The target is an SRPBCC family protein from a Dehalococcoidia bacterium.

Target sequence: MTTLTTKTIVATIDAPFGKVAADLAETFTYPEWGAEFFDGPLRQDSSGGLIVHLPAMGRDVQYRVETDLEHGIFDIFIAPLDGQFAPPLPVRLLRKDDGVDVLRTLIRLPEIPEEGWEQRIAAMERELQRFNQHHQG

Starting binder: GFFFLAFDIIAYTLGSYEEYEEAYERLSERLEKIEENGDDGDFEDYTDEQRERLEDLFNFLSFIIEHLEQ

Structure prediction before any mutation:
Amino acid sequence: MTTLTTKTIVATIDAPFGKVAADLAETFTYPEWGAEFFDGPLRQDSSGGLIVHLPAMGRDVQYRVETDLEHGIFDIFIAPLDGQFAPPLPVRLLRKDDGVDVLRTLIRLPEIPEEGWEQRIAAMERELQRFNQHHQG
Amino acid sequence: GFFFLAFDIIAYTLGSYEEYEEAYERLSERLEKIEENGDDGDFEDYTDEQRERLEDLFNFLSFIIEHLEQ
Repeated sequence: MTTLTTKTIVATIDAPFGKVAADLAETFTYPEWGAEFFDGPLRQDSSGGLIVHLPAMGRDVQYRVETDLEHGIFDIFIAPLDGQFAPPLPVRLLRKDDGVDVLRTLIRLPEIPEEGWEQRIAAMERELQRFNQHHQG
Repeated sequence: GFFFLAFDIIAYTLGSYEEYEEAYERLSERLEKIEENGDDGDFEDYTDEQRERLEDLFNFLSFIIEHLEQ
């Protein structure tokens, strides 16, 4: 069994906790990149899960987010249409006196080579920097 | 809007060389069609940030495809 590598990226956002939490909840419900990736409104399957069509991949996927805004907990579940959910992708917010830490944990799956993993980390760091700039006061 | 989940969705739903290659090709086709039909401002309004995101995604897919080809 292959041991999976993880990396937690932290960004400190200079904004109130409630605003950061609300903005993340919106991002996970309706990401603006959806025009390139999502093709219309979410559907529910017969078990109550969400199904998203991804034009770039030519297939439907299962998608679910479990949220506790008060405690800054976001658990994201993704799976193929006929597959089982893996453990969630966690995002956590930590309250600070002058801001909020966003903790995003990435998991390196077996097919991802070192260069792809490094690209993934760098891309997420840039996204968190953009998210922070969006909140600058 | 941000590309928080695009990489995760790709990695958690695709697993084979053929699947990754098809995703790359489909994304490329969509971008080419957007570039060809950019008269209504949808393509010409692509920001430097959106272009950077797409480059990151293409590079990610390329590294995986090259790895799996071996």

However plausible they look, the structures and binding effects that follow are all computed, not measured.

We begin with Arg26Glu/Phe63Asp in the binder, a pair disfavored by the calculation. Arg26 lies along the target's Ala56, Met57 and Gly58, whereas glutamate reaches only Ala56. In the third helix, Phe63 covers the target's Glu115, Gly116 and Gln119. Aspartate gains a hydrogen bond to the Gly116 backbone but loses Gln119, as do the binder's Asp56 and Asn59. Either replacement could be responsible, and the starting binder remains the current lead.

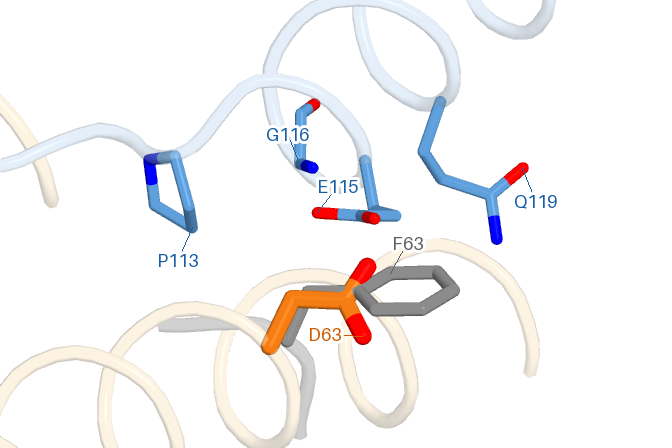
Phe63Asp near the target's Glu115, Gly116 and Gln119, with the old side chain gray, the new one orange and target residues blue. The close-ups each come from a single predicted structure, whose polar contacts are dashed; the text goes by what most predictions agree on, which may be fewer bonds.

Leu14Asn is also disfavored. This loop leucine rests against the target's Met57 and Arg59, while asparagine only grazes Arg59 and Glu111, and the binder's Tyr20 loses its hold on Glu111. A polar amide is probably a poor substitute for a nonpolar side chain here.

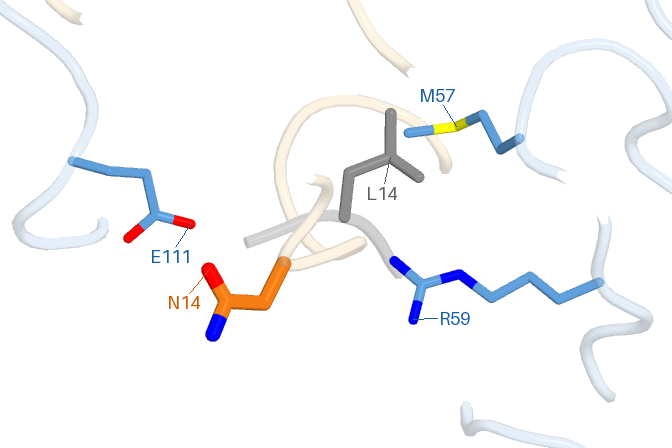
Leu14Asn with the target's Met57, Arg59 and Glu111.

Next comes Glu49Asp/Ile64Val, which the calculation favors. Both replacements shorten a side chain in the third helix. Glu49 touches the target's Arg130, and aspartate adds a salt bridge to that contact. Position 64 stays nonpolar but trades the target's Ile112 for Pro113. The new bridge is a tempting explanation, although the binder's Glu52 loses one to Arg126 and we cannot separate the two replacements. Both enter the current lead.

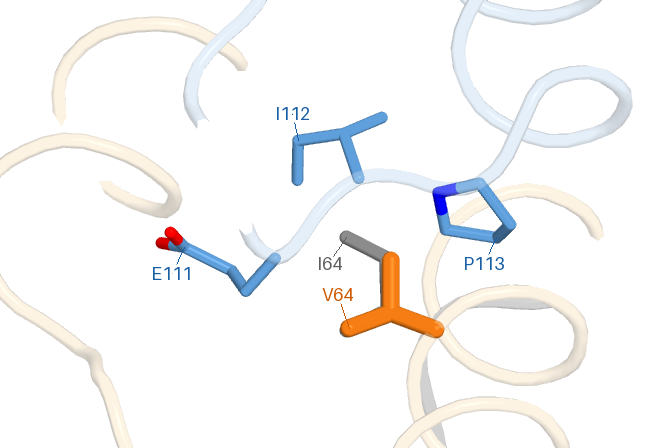
Ile64Val beside the target's Glu111, Ile112 and Pro113.

The calculation disfavors Phe63Arg. Arginine still meets the target's Glu115 and Gly116, but it gives up Gln119 and forms no salt bridge with the glutamate. Farther away, the binder's Phe4 loses the target's Phe28 and Leu128. A flat ring may cover this stretch of target helix better than a flexible, charged chain.

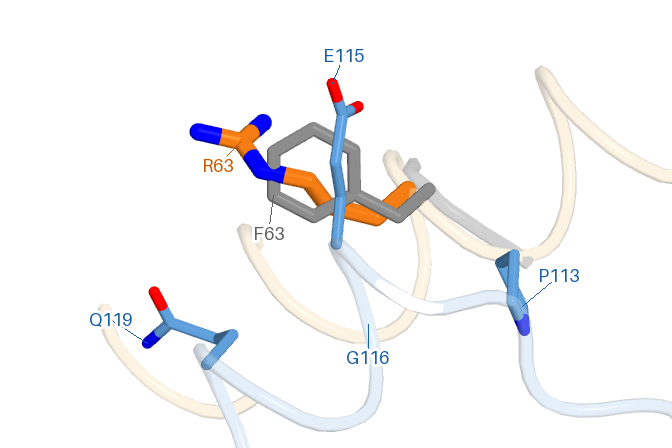
Phe63Arg against the target's Glu115, Gly116 and Gln119.

Leu54Met/Phe63Asn is likewise disfavored. Methionine keeps the leucine's contact with the target's Phe37 and adds Glu36. Asparagine stays on Gly116 and hydrogen-bonds to Gln119, but leaves Glu115. The result fits a preference for the ring at binder position 63, though the methionine may contribute.

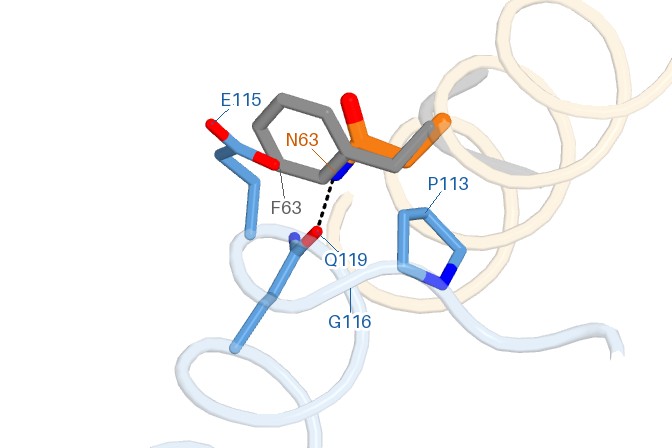
Phe63Asn among the target's Pro113, Glu115, Gly116 and Gln119.

With Ala23Pro/Phe60Tyr, the design is strongly disfavored, and the binder can no longer be placed reliably. Ala23 only brushes the target's Ala56, but it sits in the second helix, which proline could disrupt. Phe60 nestles against the target's Ile112, Gly116 and Arg120, where an added hydroxyl might lack room or a partner.

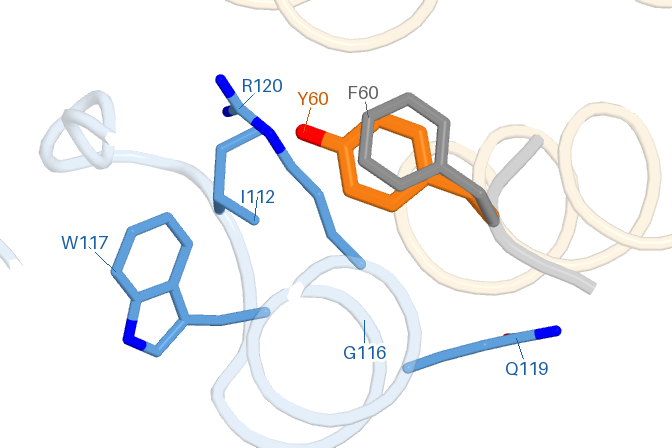
Phe60Tyr with the target's Ile112, Gly116 and Arg120.

Thr13Ile/Glu52Arg is heavily disfavored too. In the loop, Thr13 touches the target's Val61 and makes a backbone hydrogen bond to Arg59; isoleucine contacts Met57 and Ile78 instead. Glu52 has a salt bridge to the target's Arg130, while arginine lands beside the equally positive Arg126. Exchanging attraction for repulsion is a likely cost, although the loop replacement may matter as well.

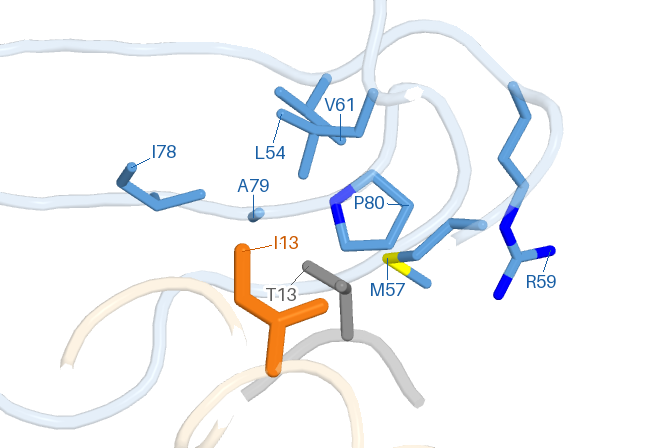
Thr13Ile near the target's Met57, Arg59, Val61 and Ile78.

The calculation strongly disfavors Phe4Ile/Asp8Ser and finds no dependable binding arrangement. In the current lead, Phe4 sits among the target's Leu24, Phe28, Leu128 and Phe131, and Asp8 forms salt bridges with Arg104 and Arg120. This design removes both a large ring from a hydrophobic patch and a charge from between two arginines, and either loss could be serious.

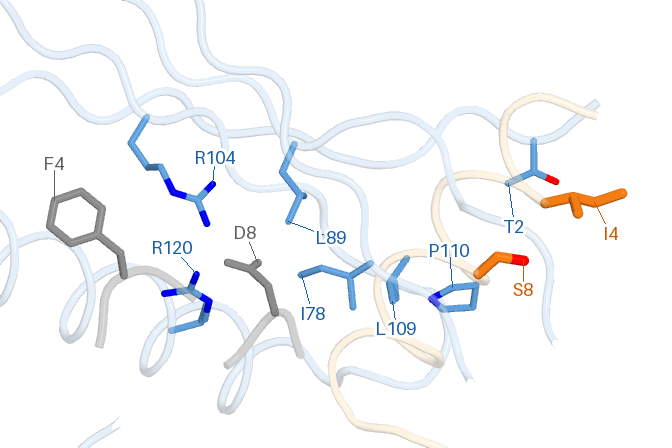
Phe4Ile/Asp8Ser laid onto the earlier design's pose, with the target's Leu89, Arg104 and Arg120.

Leu14Pro is favored by the calculation. Where leucine leans on the target's Met57 and Arg59, proline touches Leu109, and its backbone hydrogen-bonds to Arg59. Contacts shift along the first helix too, with the binder's Ile9 reaching the target's Tyr63 and Ala11 reaching Arg120. Unlike asparagine, proline keeps the position nonpolar, and it may also hold the loop in a useful shape. It joins the current lead.

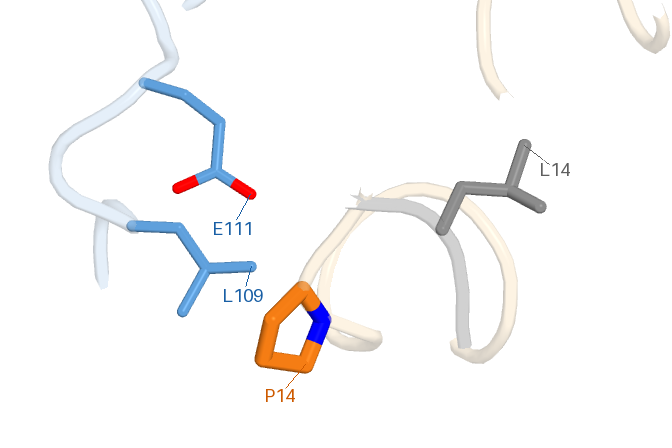
Leu14Pro, with the old binder laid onto the new pose, beside the target's Leu109 and Glu111.

Val64Asp is disfavored by a wide margin, leaving the binder's position uncertain. Valine now touches both Ile112 and Pro113 of the target. Isoleucine is also accommodated here, so the likely problem is pressing a charge, which prefers water, against a nonpolar surface.

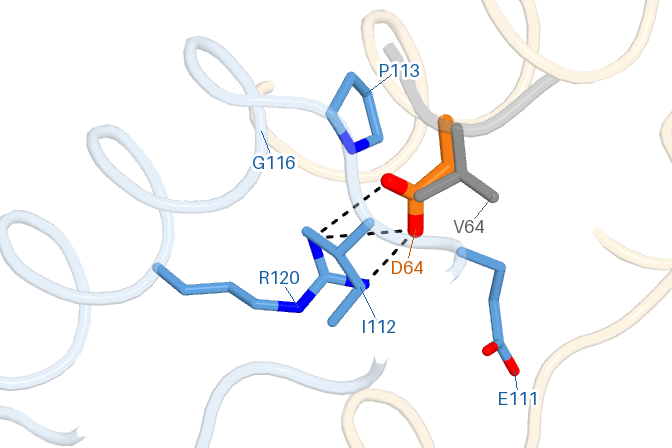
Val64Asp near the target's Glu111, Ile112 and Pro113.

For Phe4Tyr/Phe63Leu, the calculation is strongly unfavorable and yields no trustworthy complex. Phe4 at this stage contacts the target's Thr27, Phe28, Met124 and Glu127, while Phe63 still spans Glu115, Gly116 and Gln119. Tyrosine brings a hydroxyl to the first site and leucine takes the flat ring from the second, but their effects cannot be told apart.

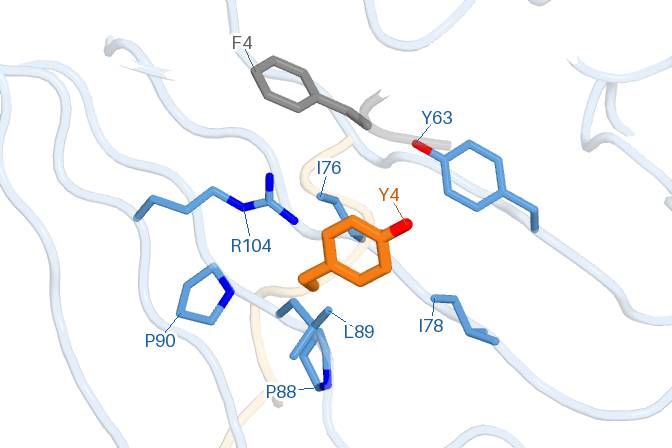
Phe4Tyr laid onto the earlier design's pose, with the target's Tyr63, Ile76, Leu89 and Arg104.

Tyr12Asn is neither favored nor disfavored. In the first helix, Tyr12 touches the target's Ile78, Ala86, Leu89, Ile107 and Leu109, and hydrogen-bonds to the Pro87 backbone. Asparagine keeps only Leu89. The contacts do not explain why so much can go at no apparent cost, a reminder that a well-connected residue need not be essential. The current lead keeps its tyrosine.

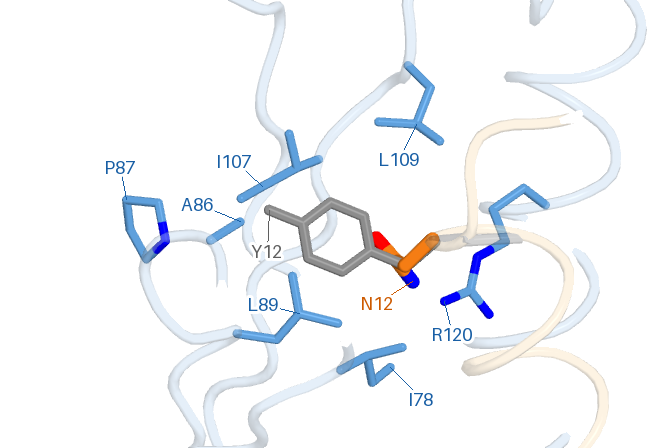
Tyr12Asn among the target's Ile78, Pro87, Leu89, Ile107 and Leu109.

Leu5Ala/Tyr12Thr is sharply disfavored, with no convincing placement on the target. Leu5 fits against the target's Pro31 and Tyr63, which alanine may be too short to reach. Since binder position 12 tolerates asparagine, suspicion falls on the lost leucine, although a branched threonine could unsettle the helix in its own way.

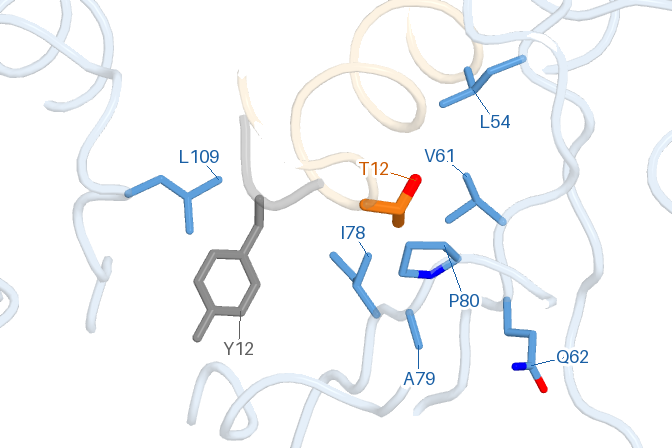
Tyr12Thr laid onto the earlier design's pose, near the target's Val61, Ile78 and Pro80.

The calculation disfavors Asp8Asn. Asparagine has nearly the shape of aspartate and still reaches the target's Arg104 and Arg120, but the salt bridges become ordinary hydrogen bonds, and an added contact with Leu89 does not compensate. This suggests that the negative charge itself matters.

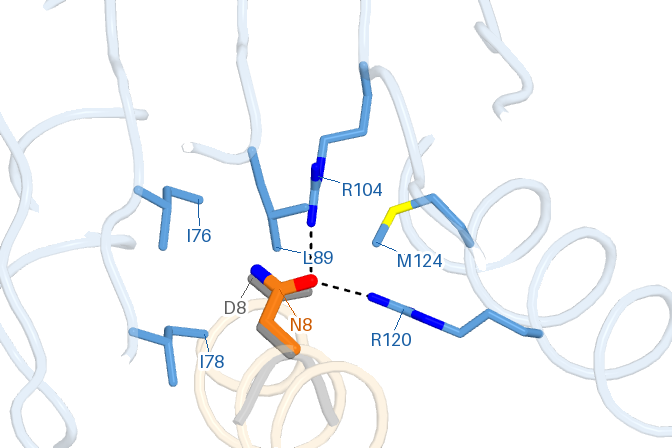
Asp8Asn with the target's Leu89, Arg104 and Arg120.

Leu5Pro/Arg30Ile is strongly disfavored, and the predicted complex becomes unreliable. Proline removes the leucine that meets the target's Pro31 and Tyr63 and constrains the start of the first helix. Isoleucine cannot make the salt bridge that Arg30, in the second helix, forms with the target's Glu36. Either could account for the result.

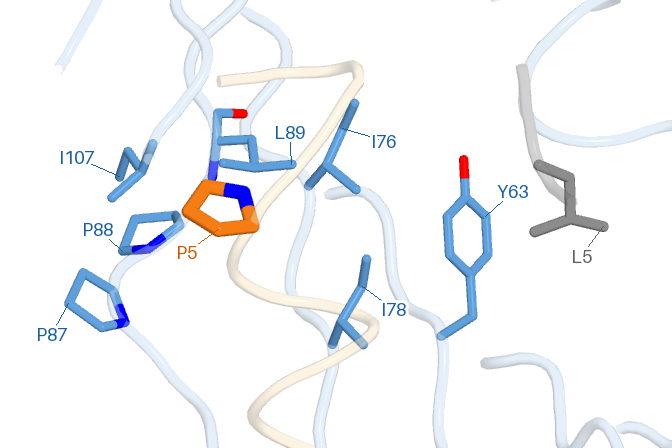
Leu5Pro laid onto the earlier design's pose, near the target's Tyr63, Ile76 and Leu89.

Phe4Tyr/Ala23Ser is heavily disfavored as well, again without a credible binding arrangement. Each replacement adds a hydroxyl, one beside the target's Phe28 and Met124, the other at a glancing contact with Ala56. Tyrosine at position 4 recurs in poorly rated designs, which makes it the likelier cause, but it is never tested alone.

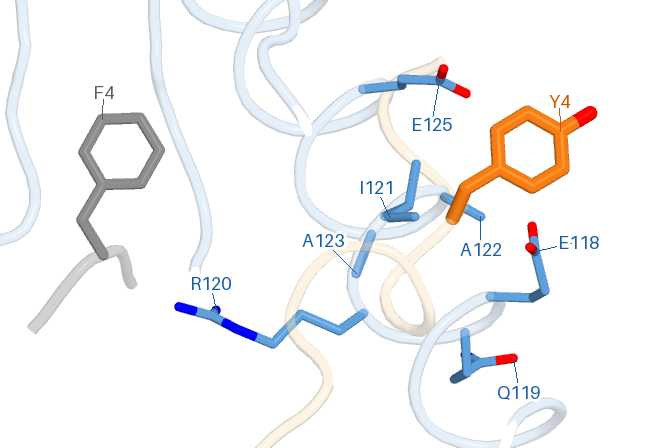
Phe4Tyr laid onto the earlier design's pose, with the target's Gln119, Arg120 and Ala123.

Gly15Phe/Glu22Arg is favored by the calculation. Gly15 offers only a backbone hydrogen bond to the target's Glu111, whereas phenylalanine lays a ring against Met57 and Arg59. In the second helix, Glu22 touches the target's Ala56, and arginine instead hydrogen-bonds to the Met57 backbone. With the binder's Ala23 also reaching Met57, closer coverage of this target loop may explain the gain. Both replacements are kept.

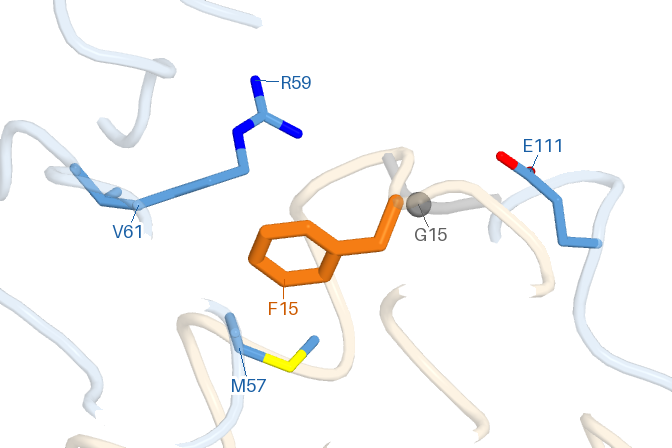
Gly15Phe with the target's Met57, Arg59, Val61 and Glu111.

That design is the best overall. It carries Leu14Pro/Gly15Phe/Glu22Arg/Glu49Asp/Ile64Val, has a confidently modelled interface, and is strongly favored over the start by the calculation.

Final binder: GFFFLAFDIIAYTPFSYEEYERAYERLSERLEKIEENGDDGDFEDYTDDQRERLEDLFNFLSFVIEHLEQ

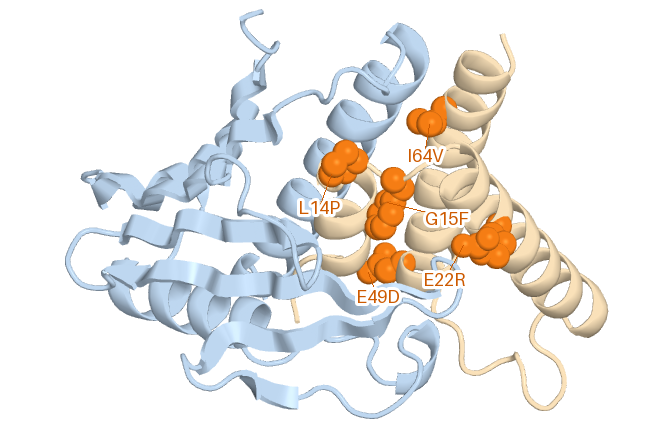
The whole final complex, with the target pale blue, the binder pale orange and side chains that differ from the start as orange spheres.

So what does this target want? The predictions favor phenylalanine near the binder's N-terminus for the hydrophobic patch around the target's Leu24, Leu128 and Phe131. Phe3 fills it in the final model, having taken over from Phe4, so the exact arrangement is uncertain. In the first helix, they favor keeping Leu5 against the target's Pro31 and Tyr63, and a negative charge at position 8 for Arg104 and Arg120. Position 12 appears more forgiving than its contacts suggest. Beyond it, they favor proline at 14 and, as a pair, Phe15 and Arg22 around the target's Met57 and Arg59.

Along the binder's third helix, the predictions favor acidic residues at 49, 52 and 56 facing the target's Arg126 and Arg130, phenylalanines at 60 and 63 over Gly116 and its neighbors, and a nonpolar residue at 64. Single replacements argue against neutralizing Asp8 or introducing asparagine at 14, arginine at 63 or aspartate at 64. Less certainly, because the evidence comes from pairs, the predictions also argue against hydroxyls on Phe4 or Phe60, shrinking Leu5, prolines in the helices, and a positive charge facing the target's arginines.